Biochemist: The target is a eukaryotic protein, or possibly one domain of it, called hypervirulence associated protein TUDOR domain-containing protein.

Its sequence is: MGNPKEEKALEDKGIKPGDFVSTKYRGGTREGVVERIAKTPEEHPHPPKVIFTNQRGKEVAHNPSTLEKKAAAEEQDEEPDE

The starting design is a 79-residue minibinder: PTLLDVIRLIIQALRIAPRVIRRTIRRAIQQGPGNPAVVREALRIIRNVILDNLLIIRRAIRRYRRHVRRLRRQALIPQ

Co-folded model of the target and the binder:
């Protein structure tokens, strides 16, 4: 069964396959492009999960509540590092 | 960030992106490549994976150039 809080977060944030997502994580930021959303226990234990490939090449599943959508064209605010 | 760190990041991106693209194509074929919605979703994923990796590489190169510029500036400033 889906977690109601996570289902609401998924809907509120509008996370869909193809979106850029990121989260803060100890030791760095995890980010990637959503490949699929697991909505049933057969797809993933404890749905819903947002599935993407991290910077180490591993497929990971994250709760929607821990993710934020990013626009690819933002360039991460090309500001100087001061 | 060292030059080696930047190179490692670029190599990882170039190694990882083709895997995601291949997996996305395979999944679309399994779901029905004649279904326009399946194809559109796959193409959106592929396009955004390519774009994301290009931006990551560009950012890594820019950060390296900035880092080198700072080191040169520090070496030229009297102590």
């Amino acid at each position: 069964m889906g977690n109601p809080k996570e289902e609401k977060a998924l809907e509120d944030k509008g996370i869909k396959p193809g979106d850029f997502v990121s989260t803060k994580y100890r030791g760095g930021t995890r980010e990637g492009v959503v490949e699929r959303i697991a909505k049933t226990p057969e797809e993933h234990p404890h749905p819903p999960k947002v599935i993407f490939t991290n910077q180490r090449g591993k497929e990971v599943a994250h709760n929607p509540s821990t993710l934020e959508k990013k626009a690819a064209a933002e360039e991460q605010d090309e500001e100087p590092d001061e | 960030p060292t030059l080696l760190d930047v190179i490692r990041l670029i190599i990882q991106a170039l190694r990882i992106a083709p895997r995601v693209i291949r997996r996305t194509i395979r999944r679309a074929i399994q779901q029905g490549p004649g279904n326009p919605a399946v194809v559109r979703e796959a193409l959106r994923i592929i396009r955004n994976v390519i774009l994301d990796n290009l931006l990551i590489i560009r950012r890594a190169i820019r950060r390296y150039r900035r880092h080198v510029r700072r080191l040169r500036r520090q070496a030229l400033i009297p102590q």

Where does it sit?

Structural biologist: Two binder helices lie against strands carrying the target's F20, V33, E35 and T53, and reach nearby loops and an acidic tail. The structures and changes in binding are all computed predictions, not lab measurements. Each variant is compared with the parent, the best design so far.

Biochemist: Take I45->R/R58->E, in helix 2. I45 rests on target P17 and E35, and R58 forms a salt bridge with target E75. What happens?

Structural biologist: The variant ranks far worse, with no reliable placement on the target. Burying a charge at 45 or facing E75 with another acid could each be costly, but this pair cannot separate them.

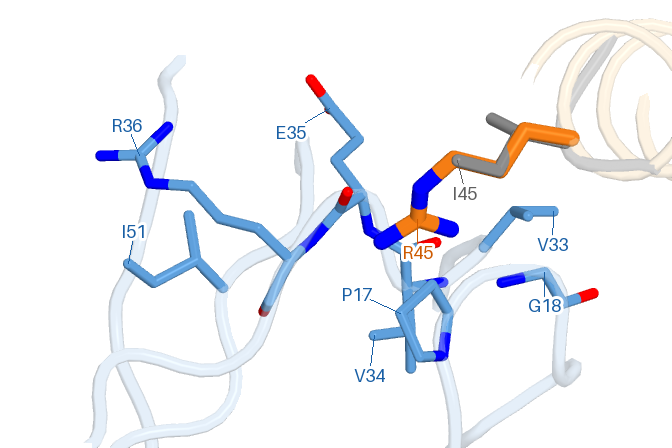
I45->R overlaid on the parent's pose near target P17, V33 and E35, with the old side chain gray, the new one orange and target residues blue. Here and below, any dashes link polar atoms that lie close in one sampled model; a bond that most other predictions lack is treated as absent in the text.

Biochemist: What about R58->M alone, replacing that partner of target E75 with a neutral chain?

Structural biologist: The modelled interaction gets much weaker, and the binder's position becomes uncertain. Methionine is long and flexible too, so the missing positive charge is the likely cause.

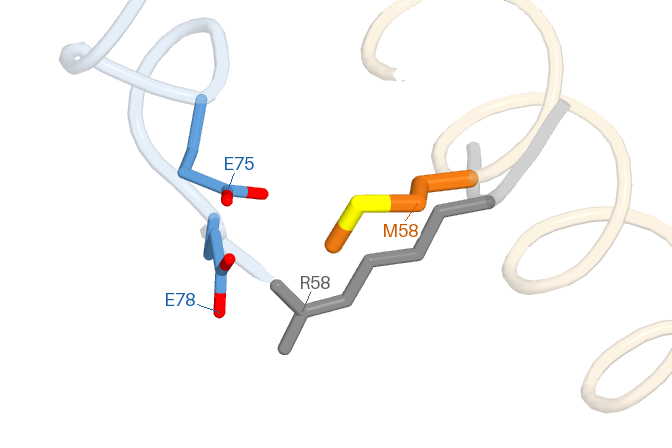
R58->M overlaid on the parent's pose, with target E75 and E78.

Biochemist: And R58->F, putting a ring opposite target E75?

Structural biologist: It underperforms badly in silico, again without a dependable pose. Neither hydrophobic replacement stands in for arginine, which suggests that this acidic stretch favors a positive partner.

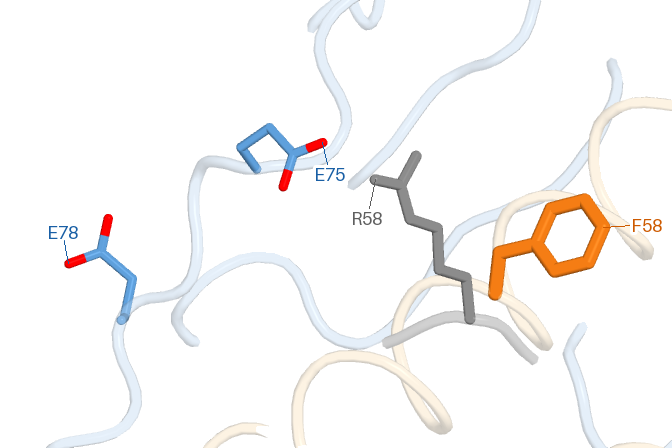
R58->F beside target E75 and E78.

Biochemist: L55, in helix 2, leans on target A72. How does L55->A fare?

Structural biologist: It ranks far worse, and no clear complex emerges. Alanine is probably too short to supply the packing that leucine offers the tail.

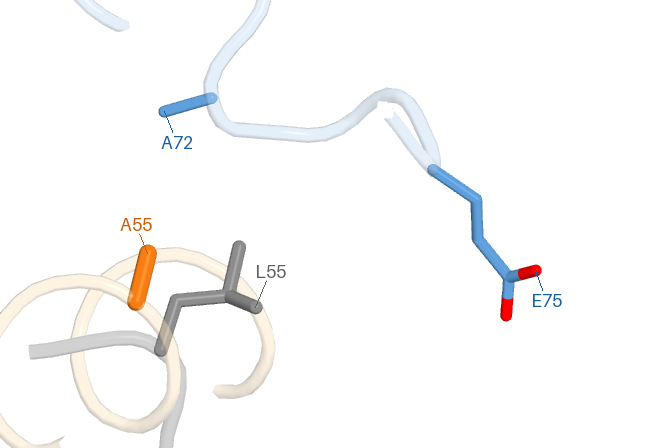
L55->A with target A72 and E75.

Biochemist: What does L55->F do at that same contact with target A72?

Structural biologist: The ranking is about level, so the parent stays. Phenylalanine still meets A72, although binder I16 loses target R56 and binder R66 loses its salt bridge to target D81. Position 55 seems to need hydrophobic bulk, in either shape.

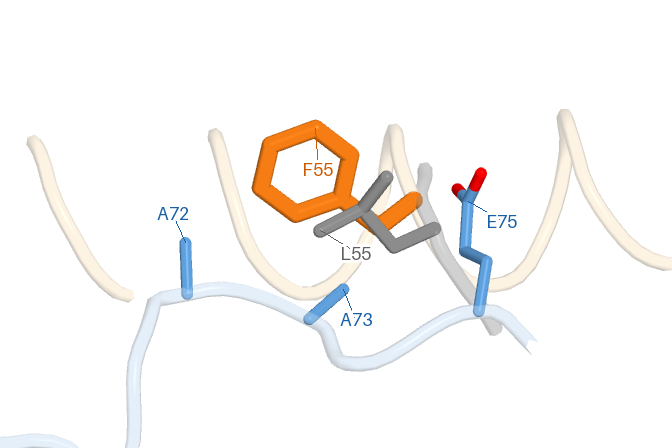
L55->F with target A72, A73 and E75.

Biochemist: Consider N48->Y/R59->N, in helix 2. N48 hydrogen-bonds to the backbone of target G18 and lies against F20 and V33, while R59 only grazes target Q76 and D77.

Structural biologist: The modelled interaction is far weaker, leaving no trustworthy contacts to inspect. Tyrosine may be too large to reproduce asparagine's backbone bond, though losing a positive charge near the tail could also contribute.

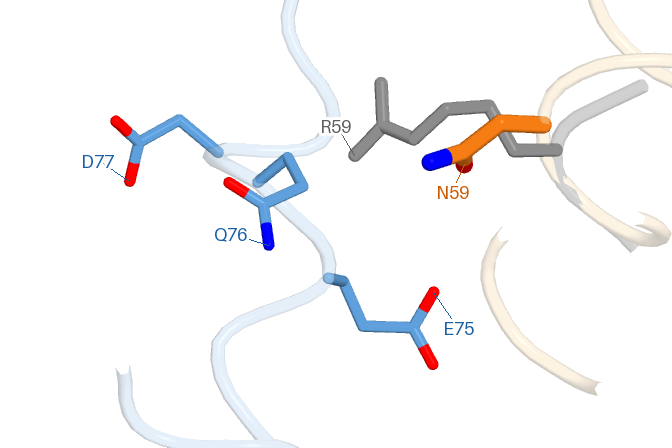
R59->N overlaid on the parent's pose, with target E75, Q76 and D77.

Biochemist: And N48->L by itself, at that spot beside target G18, F20 and V33?

Structural biologist: This variant ranks far worse too, and cannot be placed with confidence. Leucine is close to asparagine in size but its side chain cannot hydrogen-bond, which points to the bond with G18 as important.

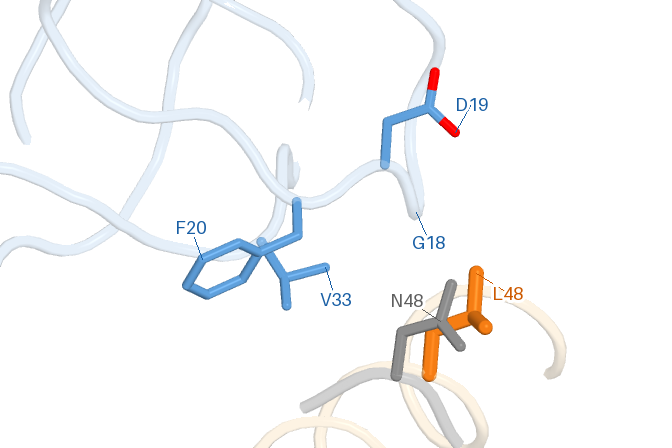
N48->L among target G18, D19, F20 and V33.

Biochemist: In helix 1, R27 sits near another positive charge, target R36. What comes of R27->W?

Structural biologist: In silico it underperforms by a wide margin, with no settled pose. Removing a like charge might be expected to help, so the contacts don't explain this result.

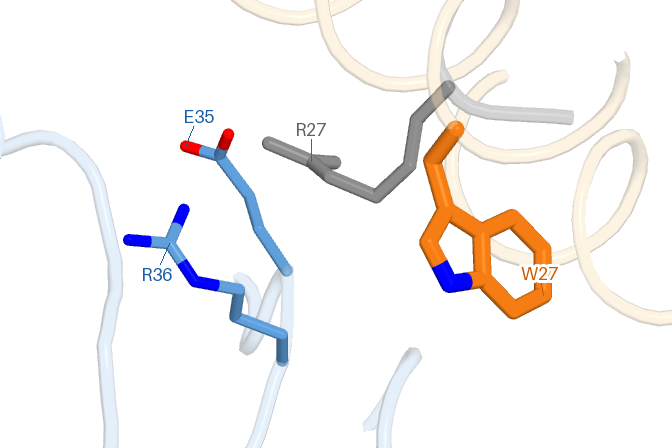
R27->W overlaid on the parent's pose, with target E35 and R36.

Biochemist: R27->Q/D52->V changes that neighbor of target R36 along with D52, which touches target F20 from helix 2. How does it compare?

Structural biologist: It ranks far worse, and the binding geometry is unresolved. Both variants lacking R27 suffer, hinting that the arginine is useful, but valine is a poor helix former and could be responsible here.

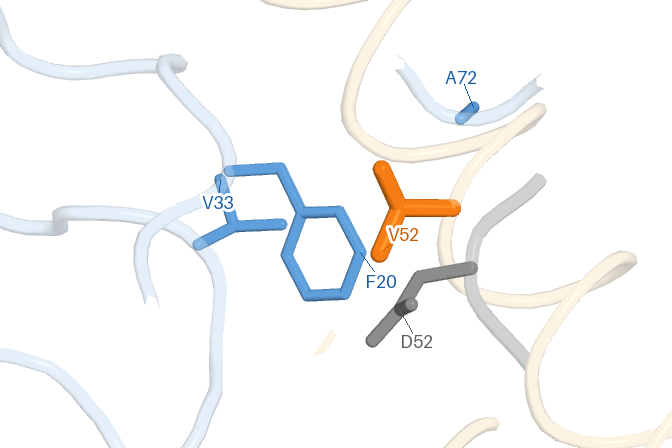
D52->V with target F20, V33 and A72.

Biochemist: Farther along helix 2, R66 lies against target D81 and forms a salt bridge with it. What about R66->H?

Structural biologist: The modelled interaction is essentially unchanged, and the parent is kept. Histidine makes no lasting target contact, so this outlying salt bridge appears dispensable.

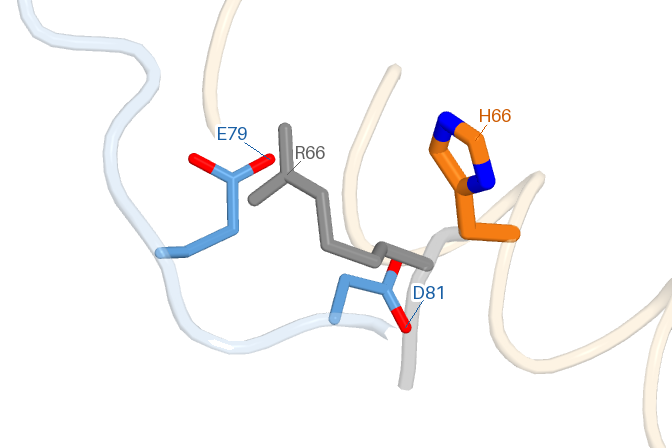
R66->H with target E79 and D81.

Biochemist: And R70->N, a turn later, where the arginine just brushes target D81?

Structural biologist: It ranks about the same and is not carried forward. Asparagine has no consistent partner on the target, and there was probably little to lose.

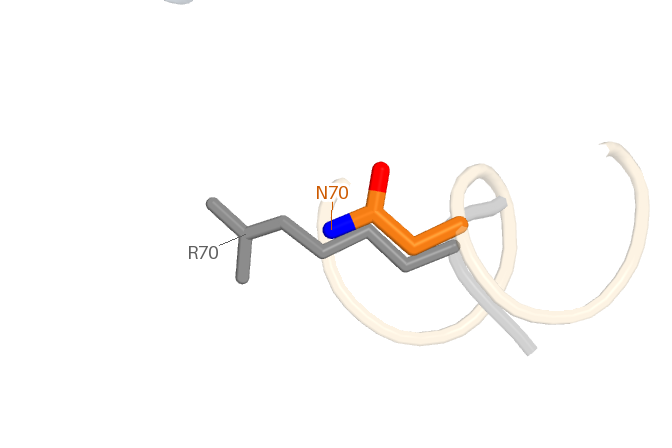
R70->N with the parent overlaid on the variant's pose and no target residue near enough to draw.

Biochemist: Now R23->Y/I56->M. R23, in helix 1, has a salt bridge to target E35 and a hydrogen bond to T53. I56, in helix 2, hardly reaches target E31.

Structural biologist: The pair heavily underperforms in silico and yields no credible arrangement. Losing arginine's polar links is the likelier cause, though the methionine's effect isn't isolated.

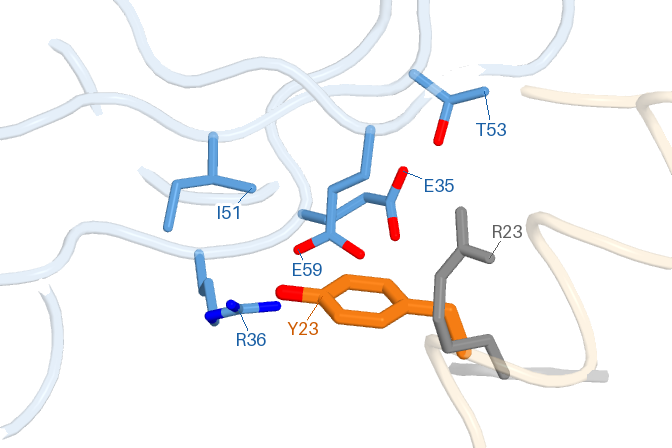
R23->Y overlaid on the parent's pose, with target E35, T53 and E59.

Biochemist: What about D52->F/A75->G? D52 lies against target F20, and binder A75 is in a loop with no regular target contact.

Structural biologist: The modelled interaction gets stronger, and this variant becomes the parent. F52 keeps target F20 and spreads over E31, G32 and V33, while G75 stays out of contact. An aromatic ring plausibly suits this largely nonpolar patch better than a carboxylate near E31 does. The contacts point toward F52, but neither edit appears alone.

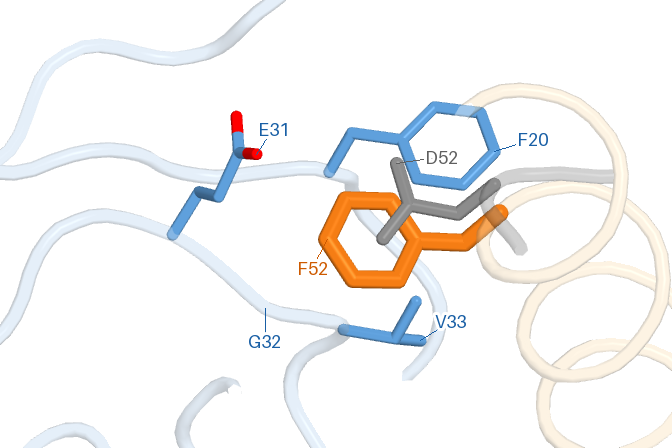
D52->F with target F20, E31, G32 and V33.

Biochemist: On that parent, take R63->K/R69->P, in helix 2. R63 has no stable target contact, and R69 only skims target D81.

Structural biologist: It ranks worse, so both edits are dropped. Neither new residue holds onto the target, although binder L55 picks up target E75. Proline may disrupt the helix, but the contacts themselves offer no clear explanation.

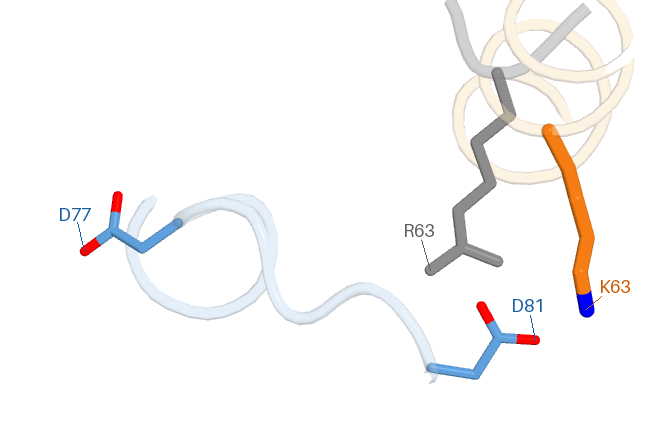
R63->K with target D77 and D81.

Biochemist: In helix 1, I16 sits against the target loop at R56 and G57. How does I16->T do?

Structural biologist: It outperforms the parent in silico and replaces it. T16 touches only G57, but binder Q12 now meets target R56, R23 gains a salt bridge to target E59, and F52 reaches target Q55. A smaller, more polar side chain may let the binder settle closer around this loop.

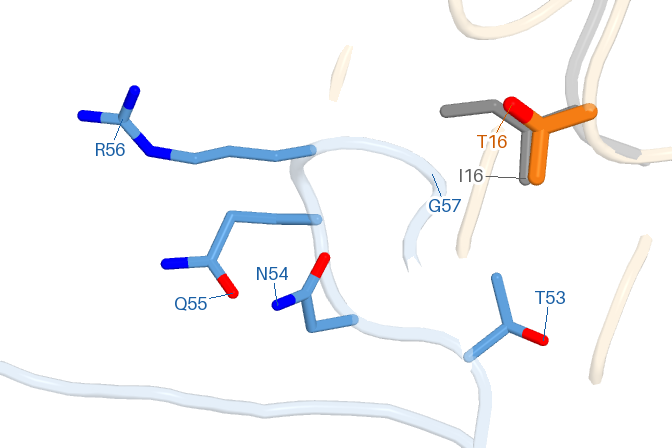
I16->T with target Q55, R56 and G57.

Biochemist: And Q12->W/R23->Y? In helix 1 of this parent, Q12 hydrogen-bonds to the backbone of target Q55 and rests on R56. R23 pairs with target E35 and E59 and hydrogen-bonds to T53.

Structural biologist: The modelled interaction becomes far weaker, with no convincing pose, and the parent stands. Both variants containing R23->Y fall sharply, which fits a need for arginine between those acids, but each carries another edit. Here tryptophan also gives up glutamine's amide.

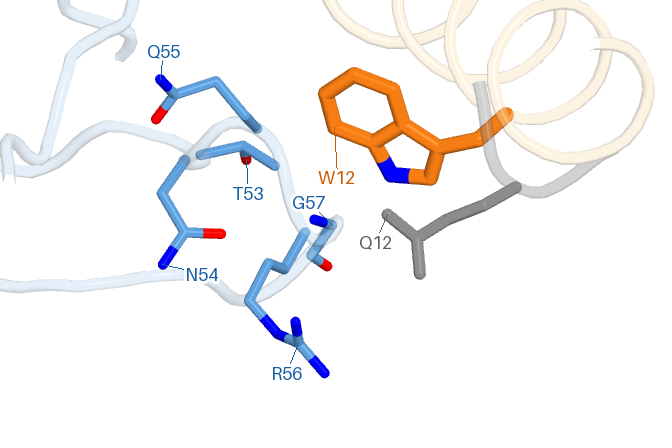
Q12->W with target N54, Q55, R56 and G57.

Biochemist: Which design is best overall?

Structural biologist: The one carrying I16->T/D52->F/A75->G. It ranks far better than the start, and its interface is predicted with confidence.

Its sequence is: PTLLDVIRLIIQALRTAPRVIRRTIRRAIQQGPGNPAVVREALRIIRNVILFNLLIIRRAIRRYRRHVRRLRRQGLIPQ

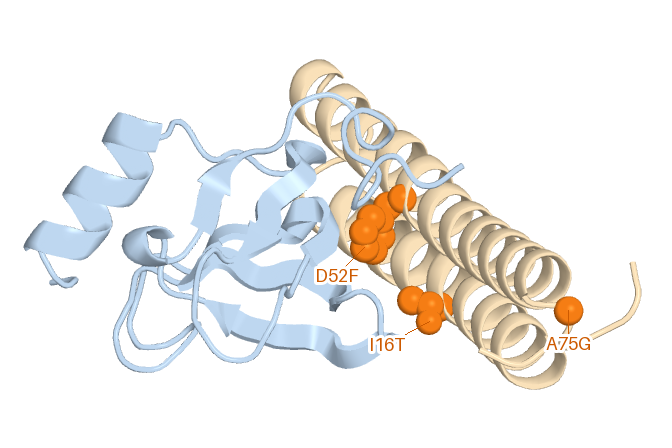
The whole final complex, with the target pale blue, the binder pale orange and the side chains that differ from the start as orange spheres.

Biochemist: So what does this target want from a binder?

Structural biologist: The predictions favor a hydrophobic center on the strands. Binder V20, I45 and V49 pack around target P17, V33, E35 and T53, and an aromatic ring at 52 covers target F20 and E31 through V33. Beside target G57, the smaller threonine is preferred to isoleucine at binder position 16.

Around that center they favor specific polar partners: asparagine at 48 for the backbone of target G18, and probably arginine at 23 for target E35, E59 and T53. Toward the tail, they favor leucine or phenylalanine at 55 and arginine at 58, although the latter's salt bridge is absent from the final model, so its role is uncertain. Binder positions 66 and 70 tolerate the replacements tried.

The edits to avoid, by these predictions, are hydrophobic replacements for N48 or R58, alanine at 55 and tryptophan at 27. Evidence from paired edits also cautions against tyrosine at 23, a charge at 45 and proline within helix 2.